Substitutions in a minibinder against the ALK MAM domain

The starting design was an 81-residue minibinder modelled with two helices lying against the MAM domain of the human ALK receptor tyrosine kinase. All structures and binding outcomes described here were computed, and none has been measured.

Target sequence: LECSFDFPCELEYSPPLHDLRNQSWSWRRIPSEEASQMDLLDGPGAERSKEMPRGSFLLLNTSADSKHTILSPWMRSSSEHCTLAVSVHRHLQPSGRYIAQLLPHNEAAREILLMPTPGKHGWTVLQGRIGRPDNPFRVALEYISSGNRSLSAVDFFALKNCSE

Starting design: MSEKEKLEKERKRLRRELKVMASMFYGNLDELMYFLNRAIKDGSSVDYIKEIVNQIAYITEAYKNDIIETAKELKEVEKKL

The predicted pose of the binder on its target:
Amino acid sequence: LECSFDFPCELEYSPPLHDLRNQSWSWRRIPSEEASQMDLLDGPGAERSKEMPRGSFLLLNTSADSKHTILSPWMRSSSEHCTLAVSVHRHLQPSGRYIAQLLPHNEAAREILLMPTPGKHGWTVLQGRIGRPDNPFRVALEYISSGNRSLSAVDFFALKNCSE
Amino acid sequence: MSEKEKLEKERKRLRRELKVMASMFYGNLDELMYFLNRAIKDGSSVDYIKEIVNQIAYITEAYKNDIIETAKELKEVEKKL
């Protein structure tokens, strides 16, 4: 599964994803060029446009305690190297945190520890090991914010190296 | 564009790159410190804590190298001005 948000993906969103620009409580898919016109110099759209001028990403700007979730479809892994990879914009302003969960069928959930990696131009990849669960599973990515203005920008959501 | 104007534009670009790299490092480190502090409070295994510490060391070395490289480029541009 690899979703760059250039097209609709097989992901579920809570709250539901809205493509309409009047919704501030959920992620909305926005073209990089449109976002860059709003960012001036150092926002997610401007910084993405320097490296990837085409395509879209998810953008959420919120000012309340909130929890936003991206949920994968049911998946399987045949490889110990199966990895969750999520590209996010890193910002100095107070922001929420990303928590990932592995949700196996008929088993207790476990946290996937998301490890940030080096990055440039505002964007970084968070990576977490899924491995080879015995049962089918879903992956949940949660963005949790706490009362202050915060920004979530997601460029891709991917499960990599899950097939041998 | 004059040679001086090209150098001044490059200086501005490199200064901005350093600022962005520093802010990204602080954000990544803050998140890893949150995970580390939570793991200690929760009594997580030594191996789990070691994974977090190893990632802190990794990102620190990577950002240090990138910042030093960019700072060297900036110094060379400033010598020409």

On the binder's first helix, D30, E31 and R38 formed salt bridges with target R97, R90 and E111, respectively, while M24 rested against target G119 through T124. The second helix followed the target segment from L113 to G119. Binder F35, Y48 and I52 gathered around target L113, and binder Y58, I59, A62 and Y63 around target P118. Each new design was compared with its parent, the best design up to that point. All substitutions were in the binder.

1. M24N, E51L and Q55H together gave a better predicted binder, which became the parent. Binder N24 exchanged methionine's broad packing for a hydrogen bond to the backbone of target H121, a plausible role for a short amide beside a loop. Binder H55 kept the hydrogen bond to the target P116 backbone and added packing against that proline, while binder L51 only grazed target M115. No single substitution could be credited.

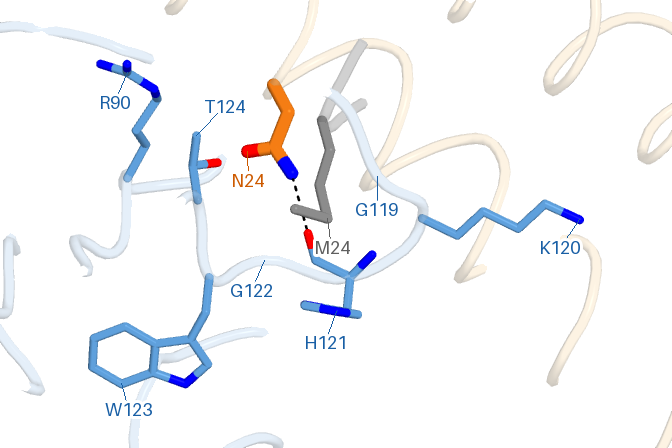
M24N near target R90 and G119 through T124, with the old side chain in gray, the new one in orange and target residues in blue. Dashes in these pictures mark polar contacts in a single prediction; the text counts only contacts that most of the models share.

2. With F35I and I52F, the design underperformed badly in silico, and the parent was kept. No reliable placement on the target emerged, so there were no new contacts to interpret. In the parent, binder F35 had covered target E111, L113 and L114, and binder I52 also met L113. Removing a ring at one position and adding one at the other may have spoiled that fit.

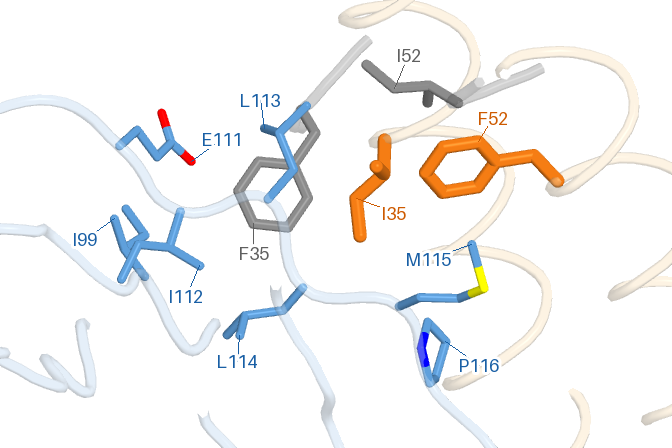
F35I and I52F with target I99 and E111 through P116.

3. E31L and R38K were expected to help slightly, and both were carried forward. Binder E31 had bridged to target R90 and hydrogen-bonded to the target Y98 backbone; L31 retained only the packing against target R97. Binder K38 preserved the salt bridge to target E111. Leucine can lie along the hydrocarbon portion of an arginine, which may have offset the lost polar contacts.

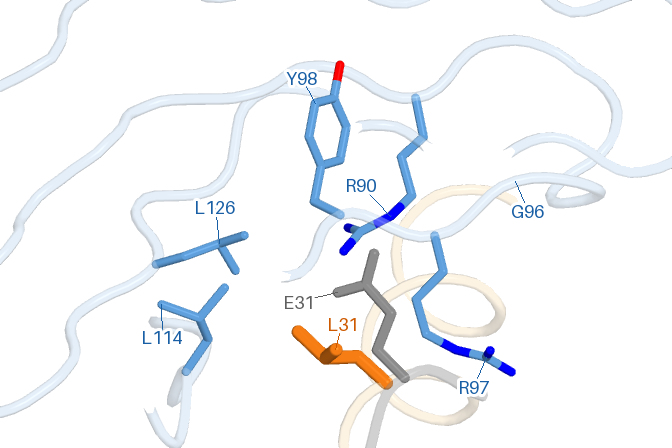
E31L beside target R90, R97 and Y98.

4. G27N and I59V left predicted binding about the same, so the parent stood. Binder G27 had scarcely reached target R90, whereas N27 packed against it and formed hydrogen bonds with it. Binder N28, however, lost its own bond to that arginine, possibly cancelling the gain. Binder V59 met target P118 as isoleucine had.

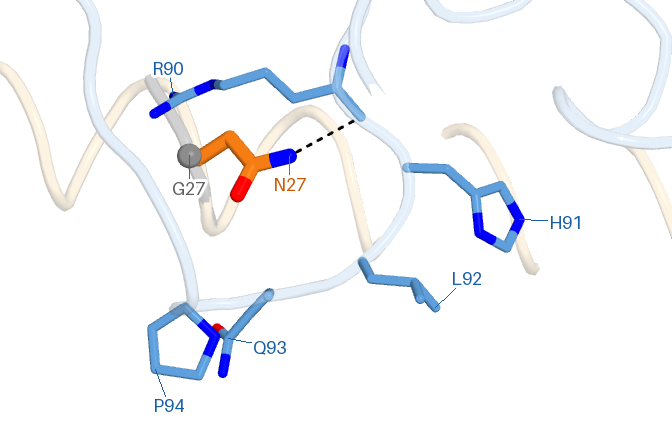
G27N alongside target R90 through P94.

5. N24S and N28Y were predicted to diminish binding and were dropped. In the parent, both binder asparagines hydrogen-bonded to target T124, and N28 also bonded to target R90. Binder S24 made only marginal contact, and Y28 lay across target R90, P116, T124 and L126 without those bonds. Binder D30, L31 and Y34 also lost contacts with target R97, suggesting that the pair of substitutions had shifted the helix.

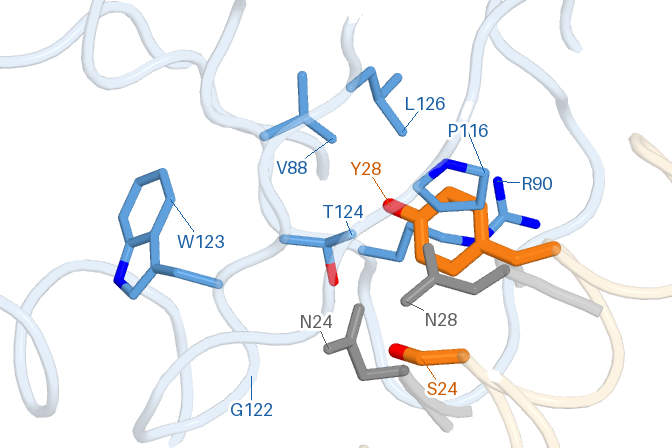
N28Y and N24S near target R90, P116, G122, T124 and L126.

6. Combining E17I, F35W and I52F produced a poorer predicted binder, which was set aside. Binder I17 gained packing against target E47 and H121, and binder F52 reached target M115 as well as L113. Binder W35 lacked phenylalanine's contact with target L114, though, and binder L31 came away from target R97. The larger rings may have crowded the patch around target L113.

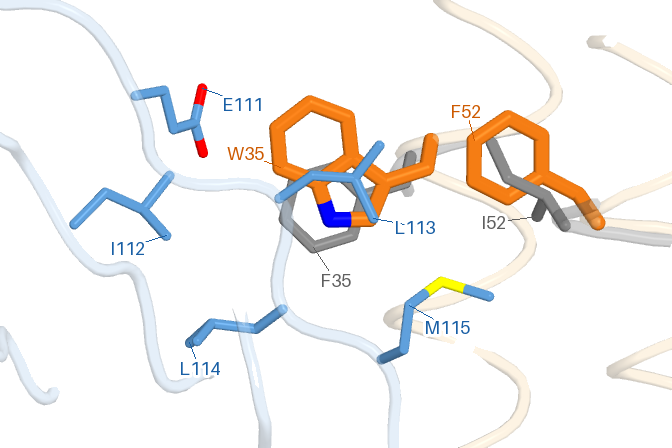
F35W and I52F against target E111 through M115.

7. The design carrying E17Q and K72E slightly outperformed the parent in silico and replaced it. Binder position 17 went from brushing target H121 to brushing target K120, and binder position 72 had no lasting contact before or after. Binder V20 regained packing with target H121, while binder N28 lost its bond to target T124. These contacts did not clearly explain the gain.

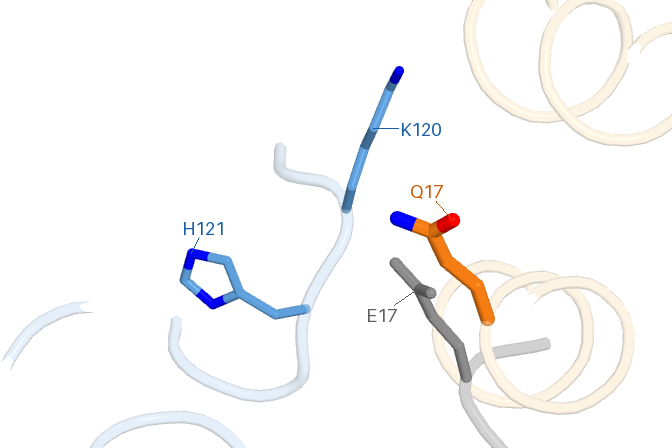
E17Q near target K120 and H121.

8. V20S, Y34N and E69W were expected to hurt, and none was kept. Binder S20 gave up valine's packing against target L92 and H121. Binder N34 lost tyrosine's packing against target R97 and E111, along with its hydrogen bond to the latter, and binder W69 lost the salt bridge to target K120. Any of these losses could have contributed.

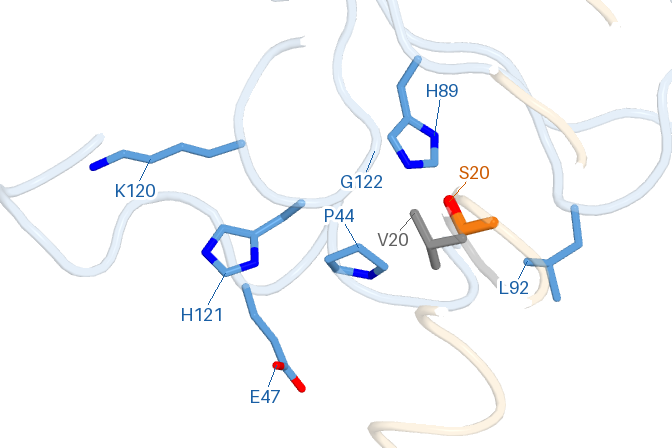
V20S among target P44, H89, L92, H121 and G122.

9. K9E with N28S made no appreciable difference to predicted binding, and the parent remained. Binder position 9 had no persistent target contact in either form. Binder S28 still touched target P116 but lacked asparagine's hydrogen bond to target R90. New bonds from binder R16 to the backbone of target L41 and G43 may have compensated.

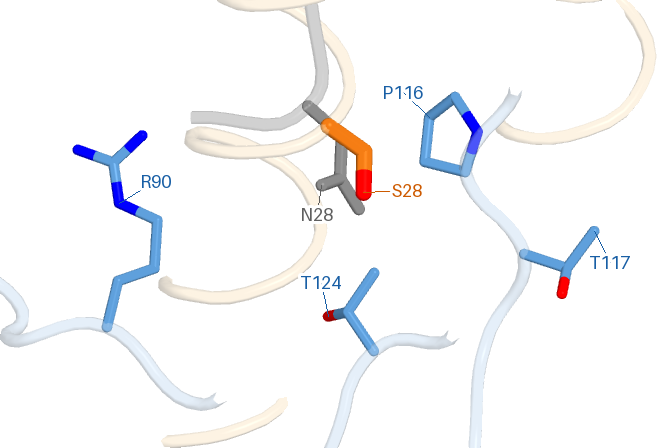
N28S with target R90, P116, T117 and T124.

10. After F25Y and A62V, the design performed much like the parent in silico and was not adopted. Neither ring at binder position 25 engaged the target steadily. Binder V62 sat against target P118 just as alanine had, so the extra bulk appeared to be tolerated without adding much.

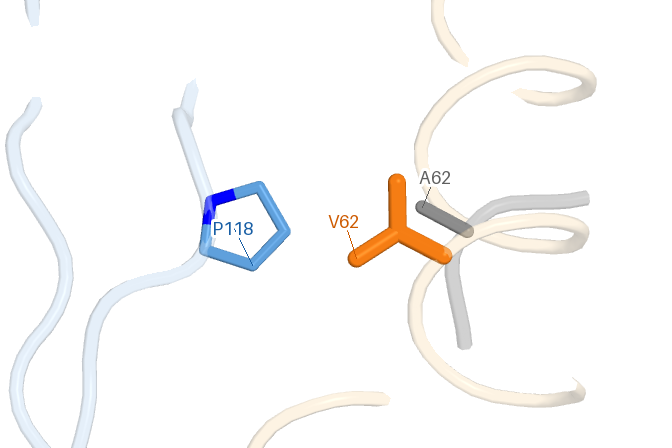
A62V beside target P118.

11. Pairing I59V with A62V was predicted to be roughly neutral, leaving the parent in place. Both binder valines maintained the earlier packing against target P118. Together with designs 4 and 10, this suggested that the proline accepted modest changes in the size of its nonpolar partners.

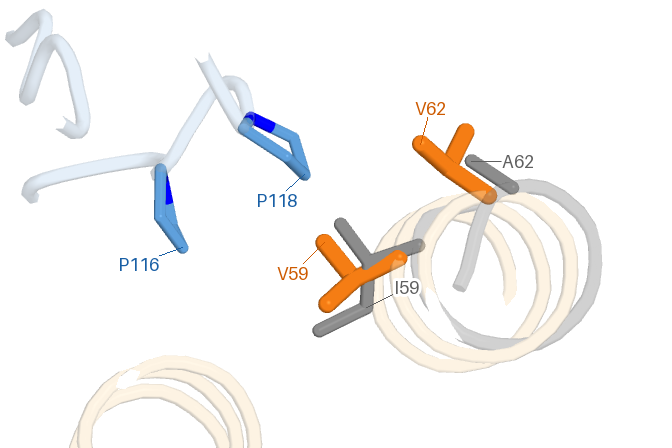
I59V and A62V near target P116 and P118.

12. N28S, T70S and K79R yielded a comparable predicted binder and were not carried forward. Binder S28 again kept contact with target P116 and lost the bond to target R90, while binder R16 gained a salt bridge to target E47. Binder S70 only skimmed target K120, and binder R79 made no stable contact. As in design 9, the bond from binder position 28 seemed dispensable or replaceable.

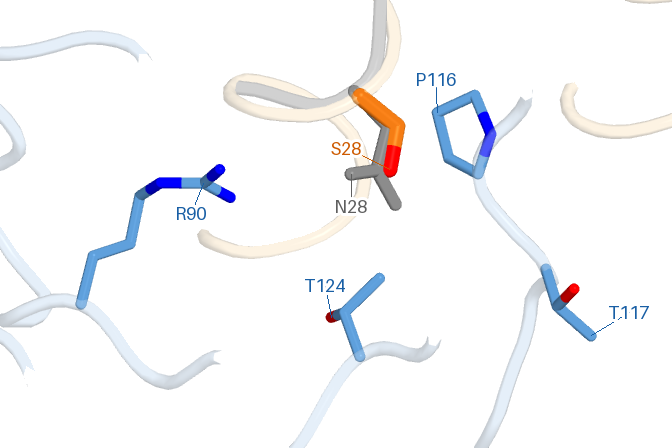
N28S amid target R90, P116, T117 and T124.

13. The design with V20M, L31D and Y63L underperformed in silico and was discarded. Binder M20 touched target G122 instead of L92 and H121, and binder L63 lost tyrosine's packing against target P118. Binder D31 replaced leucine's packing with salt bridges to target R90 and R97. Those bridges may not have repaid the lost packing and the cost of stripping water from charged groups, although the three effects could not be separated.

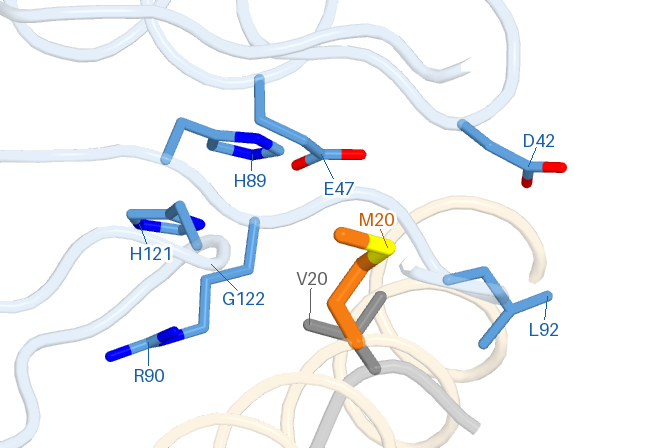
V20M near target H89, L92, H121 and G122.

14. Y34W, K38Y and E69W were predicted to diminish binding sharply, so the parent was retained. The complex could not be modelled with confidence. In the parent, binder Y34 and K38 had made polar contacts with target E111, and binder E69 had paired with target K120. Uncharged aromatic side chains could not reproduce the salt bridges, which may partly explain the result.

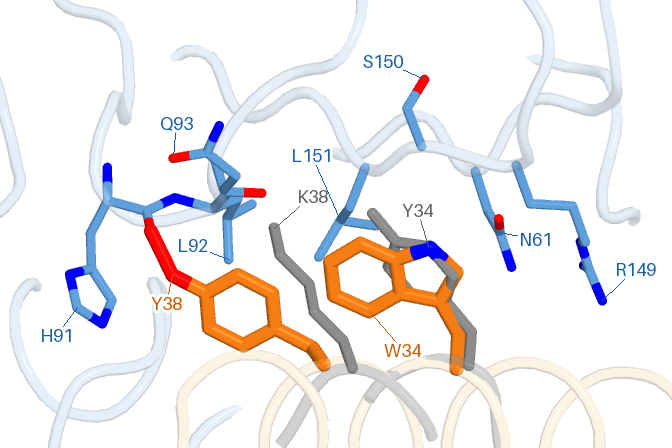
Y34W and K38Y, with the old binder laid onto the new pose, near target N61, H91 through Q93 and R149 through L151.

The best design overall was design 7, carrying E17Q, M24N, E31L, R38K, E51L, Q55H and K72E. It was a far better predicted binder than the starting design, and its modelled interface was moderately confident.

Final design: MSEKEKLEKERKRLRRQLKVMASNFYGNLDLLMYFLNKAIKDGSSVDYIKLIVNHIAYITEAYKNDIIETAEELKEVEKKL

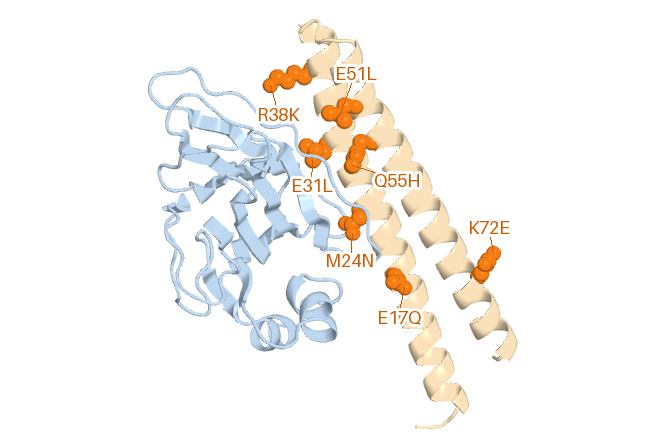
The final complex, with the target in pale blue, the binder in pale orange and side chains that differ from the start as orange spheres.

For this target, the predictions favored close nonpolar packing along target L113 through P118. Binder F35, Y48 and I52 covered target L113; binder L32, L51 and H55 met target M115 or P116, with H55 also bonding to the backbone; and binder Y58, I59, A62 and Y63 surrounded target P118. Valine was tolerated at binder positions 59 and 62. Near target H121, the favored binder had a compact hydrophobic residue at 20 and a short hydrogen-bonding amide at 24.

Around that packing, the predictions favored complementary charges: binder R16, D30, K38 and E69 opposite target D42, R97, E111 and K120, respectively. Binder L31 and Y34 lay along target R97, with the tyrosine also bonding to target E111, and either asparagine or serine served at binder position 28.

The predictions disfavored designs that replaced binder F35 and I52 together, placed a bulky ring at 28, gave up V20, Y34 or Y63, or traded the charges at 38 and 69 for aromatics. Because these substitutions came in groups, the cautions apply most firmly to the combinations tried.